Student: The target is a thioesterase from Flavobacteriales, with this sequence: MIEFSTVPFRVRYSETDQMGFVHHSNYLKYFEMARIEWLNSIGYSYKKLEEEGIVMPVLTADLKFKKPCFFDDLLTVYLYINEIPQTRIFFKYMITNQLKNKVAYGNTSLAFLDTRKRIPIRCPKNFIDSIQSLL

The starting binder is an antibody Fv, numbered sequentially along each chain: VH: EVQLVESGGGLVQPKGSLKLSCAASGFTISDYEMNWVRQAPGKGLEWVARIDELFGEIVTYYADSVKDRFTISRDDSQSMLYLQMNNLKTEDTAMYYCVRPGFAYWGQGTSVTVSS VL: DIQMTQSPASLSASVGETVTITCRASGNIGNNVAWFQQKQGKSPQLLVYNAQDLLDGVPSRFSGSGSGTQYSLKINSLQPEDFGSYYCQHDTSSSSTFGGGTKLEIK

How does it sit on the target?

Tutor: Every structure and binding effect we discuss is computed, not measured. The heavy chain meets lysine-rich loops. Heavy-chain D31 and D52 form salt bridges with target K66 and K102, while heavy-chain Y32 hydrogen-bonds to target K67. Heavy-chain G102 pairs backbones with target L99, and heavy-chain F55 lies against the target's strands.

Light-chain Y49 and N50 rest on target L74. Light-chain D53 and D91 form salt bridges with target R10 and K100, and light-chain S93 hydrogen-bonds to target E3.

Student: In the first round, does heavy-chain P101→S + light-chain D91→G make this binder stickier to the target?

Tutor: Yes, it is predicted to be stickier, and it becomes the current lead. Serine lies against target K100 as proline does, while glycine gives up the salt bridge to that lysine. The contacts don't explain the gain. Added flexibility may help the loops settle, but neither change can be credited alone.

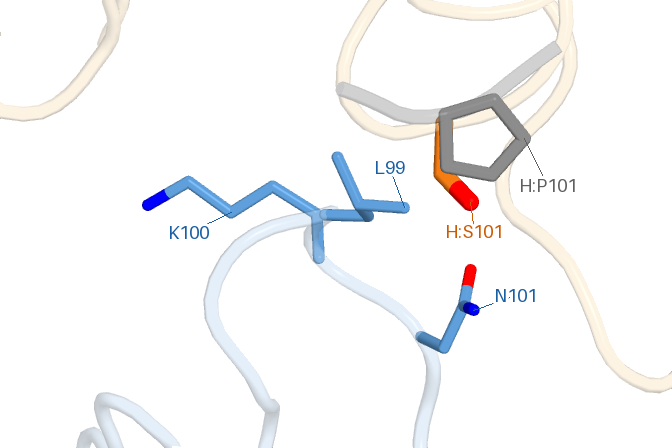
Heavy-chain P101→S beside target L99, K100 and N101, with the old side chain gray, the new one orange and target residues blue. In every panel, a dashed line is a polar contact in that particular model; a bond that most other predictions lack is treated as absent in the text.

Student: Does heavy-chain F55→L + heavy-chain G102→D confer improved recognition of the target?

Tutor: No, predicted recognition worsens sharply, and no reliable pose emerges. Leucine replaces a ring that spans target Y80, K92, Y93 and Y105. Aspartate adds bulk and charge where the backbone bonds to target L99. Either lost packing or crowding could be responsible.

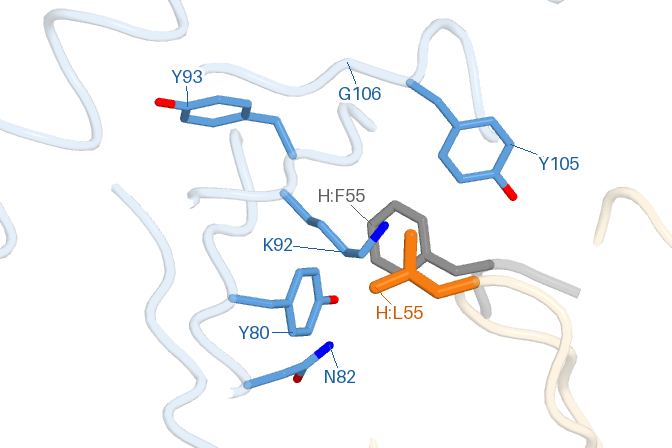
Heavy-chain F55→L, laid onto the earlier design's pose, near target Y80, K92, Y93 and Y105.

Student: What is the expected affinity change for the heavy-chain E57→D variant?

Tutor: None to speak of is predicted, so the current lead stays. Neither acid keeps a lasting contact with the target. A hydrogen bond appears between heavy-chain S101 and target N101, without evident benefit.

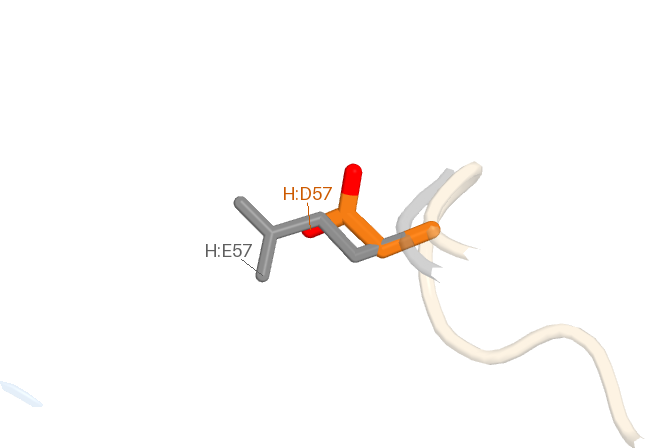
Heavy-chain E57→D, with no target residue close enough to draw.

Student: How does heavy-chain D31→Y + light-chain L55→P look for binding?

Tutor: Very poor; modelled binding deteriorates greatly, and the binder's placement becomes uncertain. Tyrosine lacks the charge for the salt bridge to target K66. The leucine only grazes target L99, but proline might distort its loop, so both changes are suspects.

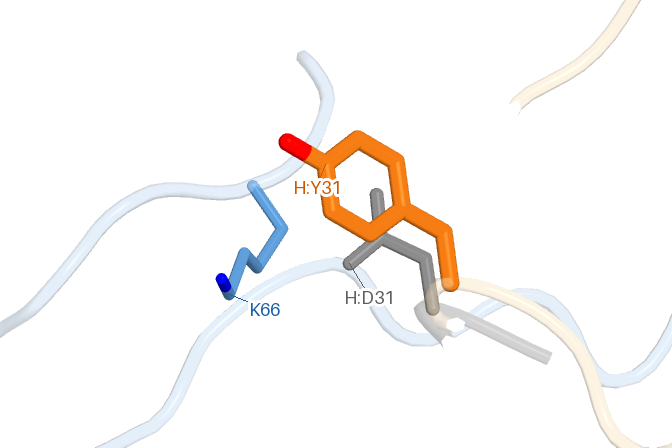
Heavy-chain D31→Y beside target K66.

Student: How would heavy-chain E57→D + heavy-chain S101→A change the interaction with the target?

Tutor: It would strengthen it, by the prediction, and both changes enter the current lead. The aspartate still has no steady partner, and alanine sits against target K100 as serine does. Since the aspartate alone makes little difference, alanine probably supplies the gain, at least in this pairing. Its methyl group may suit the lysine's hydrocarbon stem better than a hydroxyl does.

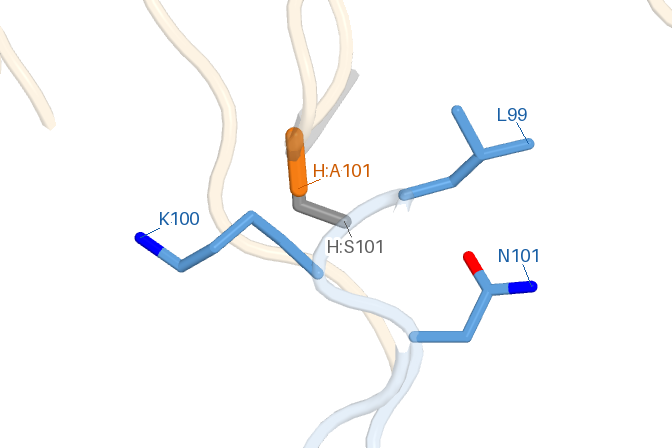
Heavy-chain S101→A beside target L99, K100 and N101.

Student: Does heavy-chain G102→E + light-chain L55→Y make the binder stickier?

Tutor: No, it is predicted to be far less sticky, with no dependable pose. Both changes add bulk near target L99, where the glycine makes its backbone hydrogen bond and the leucine brushes past. Crowding is plausible, though this round cannot say from which side.

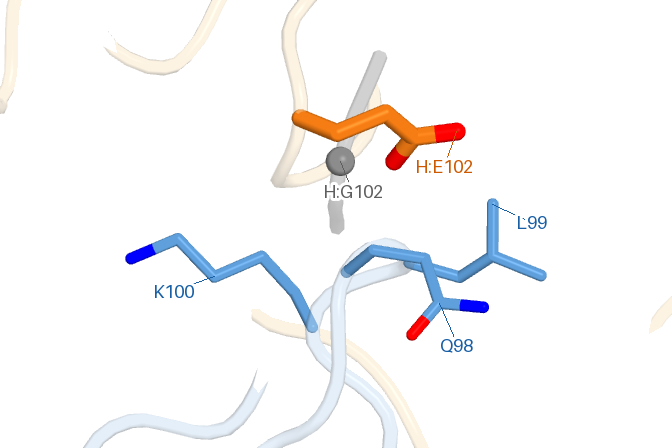
Heavy-chain G102→E beside target Q98, L99 and K100.

Student: Does heavy-chain F55→Y + light-chain S93→L improve recognition?

Tutor: No, computed recognition worsens greatly, and the new contacts can't be placed with confidence. Tyrosine keeps the ring but adds a hydroxyl that the patch around target Y80 and Y105 may not accommodate. Leucine removes the hydroxyl available to bond with target E3. Their separate costs are unknown.

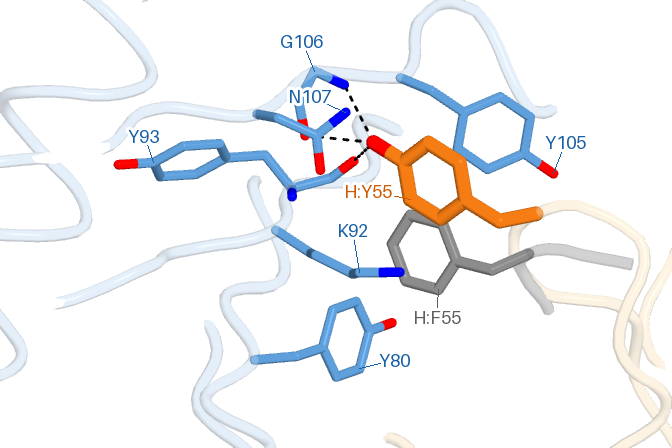
Heavy-chain F55→Y near target Y80, K92, Y93 and Y105.

Student: What affinity change is expected for heavy-chain G102→A + light-chain S93→D?

Tutor: A decrease is expected, so the current lead stands. Alanine keeps the backbone bond to target L99 and adds packing against target L99 and K100, but heavy-chain A101 loses its own contact with that lysine. Aspartate gives up the bond to target E3 and rests against target Y78, perhaps because the two acids repel. New contacts need not repay the ones they replace.

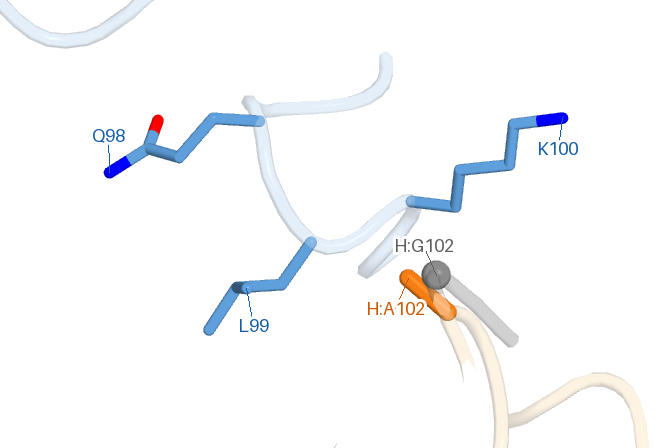
Heavy-chain G102→A beside target Q98, L99 and K100.

Student: How does light-chain N50→L look for binding?

Tutor: Very poor; predicted binding falls steeply, leaving no trustworthy pose. The asparagine lies against target L74, so leucine might seem a natural hydrophobic partner. This lone change suggests that the site needs asparagine's smaller, flatter shape or its polarity, though the contacts don't reveal which.

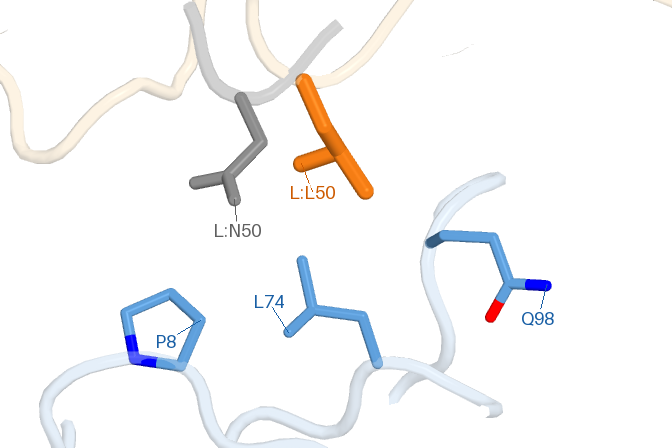
Light-chain N50→L near target P8, L74 and Q98.

Student: How would light-chain N31→T change the interaction?

Tutor: It is predicted to strengthen it, and this variant becomes the current lead. Neither residue touches the target consistently, so the contacts offer no explanation. Threonine's branched side chain might steady its own loop, but that is conjecture.

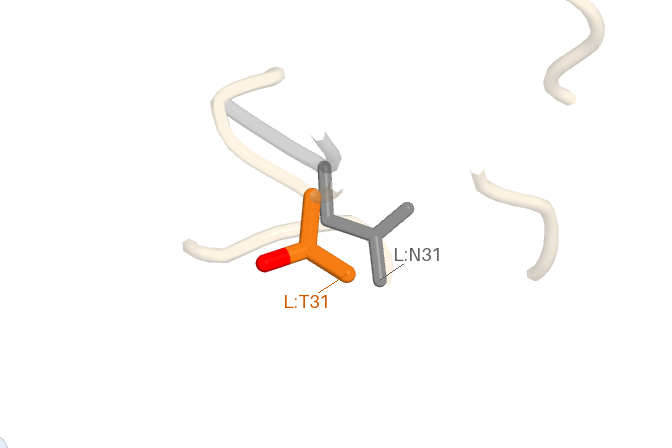
Light-chain N31→T, with no target residue close enough to draw.

Student: Does heavy-chain Y32→K + light-chain N50→L make the binder stickier?

Tutor: No, much less sticky in the prediction, and without a credible pose. The tyrosine bonds to target K67 and leans on target N101, whereas lysine would bring positive charge among the target's lysines. Yet the light-chain change is already very damaging alone, so this round doesn't establish the lysine's cost.

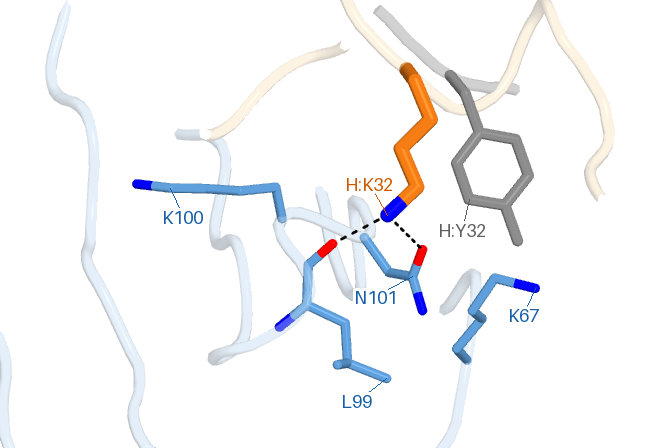
Heavy-chain Y32→K near target K67, L99, K100 and N101.

Student: Does light-chain S93→G confer improved recognition?

Tutor: No, predicted recognition worsens. The hydrogen bond to target E3 disappears, and glycine makes no lasting contact in its place. With nothing else changed, this suggests that the serine's hydroxyl is useful, although glycine may also loosen the loop.

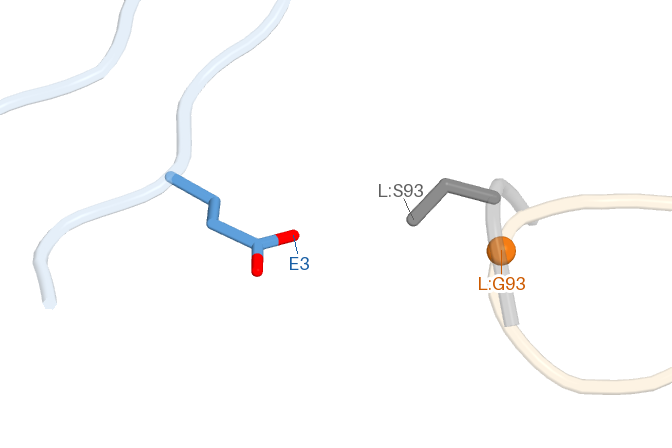
Light-chain S93→G beside target E3.

Student: What is the expected affinity change for heavy-chain Y32→L + heavy-chain L54→M?

Tutor: A large predicted decrease. The new leucine still touches target N101 but cannot make the hydrogen bond to target K67. Methionine keeps the contact with target Y80 and also reaches target M94. The lost bond is a plausible cause, but the two changes aren't separated.

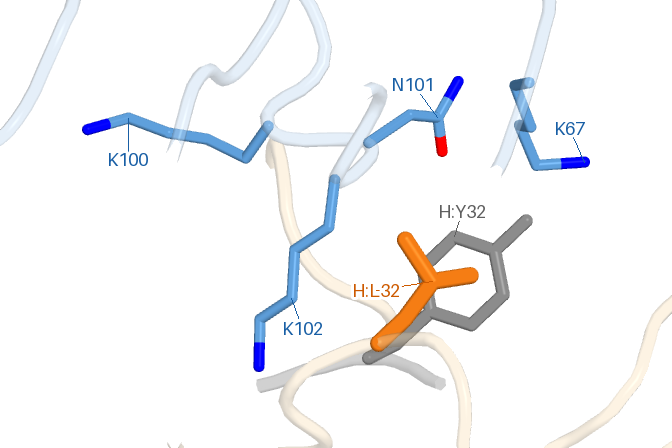
Heavy-chain Y32→L near target K67, K100, N101 and K102.

Student: How does light-chain Y49→S look for binding?

Tutor: Poor; computed binding deteriorates. This framework tyrosine lies across target L74 and Q98, while serine only just reaches the latter. The large ring apparently provides packing that a short side chain cannot, so a residue outside the binding loops can matter too.

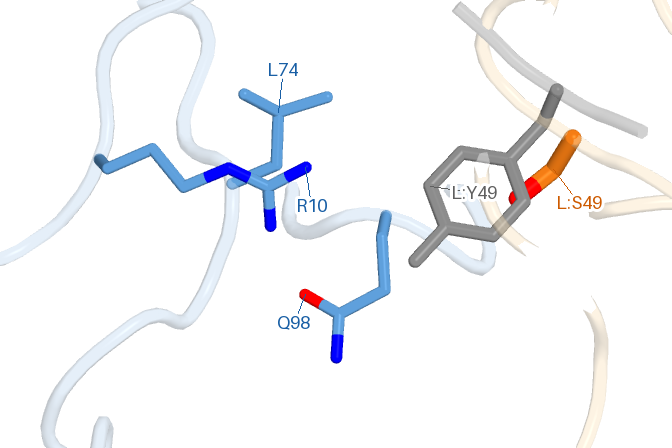
Light-chain Y49→S near target R10, L74 and Q98.

Student: How would heavy-chain D31→N + light-chain D53→N change the interaction?

Tutor: It would weaken it greatly, according to the prediction. The salt bridges to target K66 and R10 both become hydrogen bonds, and heavy-chain Y32 loses its bond to target K67. Asparagine is nearly aspartate's shape but neutral, so charge probably matters at one or both positions.

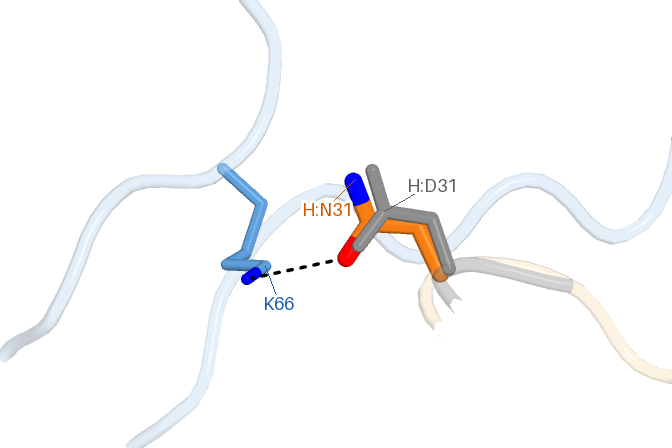
Heavy-chain D31→N beside target K66.

Student: Which design is best overall?

Tutor: The current lead, which carries heavy-chain E57→D + heavy-chain P101→A + light-chain N31→T + light-chain D91→G. Its predicted binding is far better than the starting design's, with moderate confidence in the modelled interface.

Its sequence is: VH: EVQLVESGGGLVQPKGSLKLSCAASGFTISDYEMNWVRQAPGKGLEWVARIDELFGDIVTYYADSVKDRFTISRDDSQSMLYLQMNNLKTEDTAMYYCVRAGFAYWGQGTSVTVSS VL: DIQMTQSPASLSASVGETVTITCRASGNIGTNVAWFQQKQGKSPQLLVYNAQDLLDGVPSRFSGSGSGTQYSLKINSLQPEDFGSYYCQHGTSSSSTFGGGTKLEIK

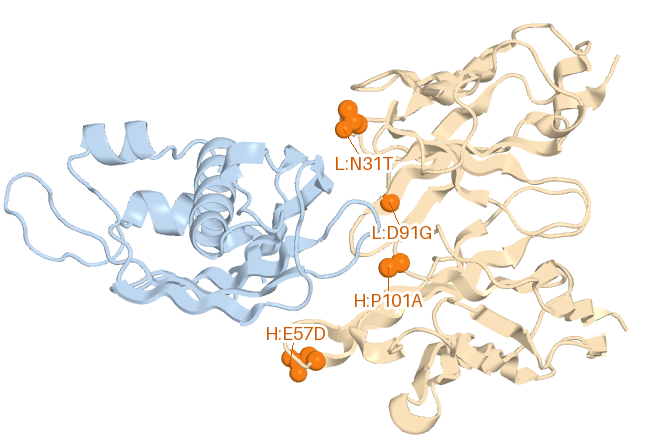
The whole final complex, with the target pale blue, the binder pale orange and side chains that differ from the start as orange spheres.

Student: So what does this target want from a binder?

Tutor: The predictions favor acids facing its basic residues, with heavy-chain D31 at target K66 and light-chain D53 at target R10. Heavy-chain D52 and E53 also hold target K102, though no round tests them. Hydroxyl-bearing side chains appear to suit two sites: heavy-chain Y32 at target K67, and light-chain S93 at target E3.

For packing, they favor the ring of light-chain Y49 and the compact amide of light-chain N50 against target L74. Heavy-chain F55 on the tyrosine-rich strands also seems worth keeping, though that evidence comes from paired changes. Beside target L99 and K100, small residues fare best: alanine at heavy-chain 101 and glycine at heavy-chain 102. Light-chain T31 is favored despite having no steady contact, and the salt bridge from light-chain 91 appears dispensable.

They argue against neutralizing the acids facing target K66 and R10 together, cutting light-chain Y49 down to serine, putting leucine at light-chain 50 or replacing light-chain S93. Every variant that replaces heavy-chain Y32 or G102 also fares worse, though always alongside another change.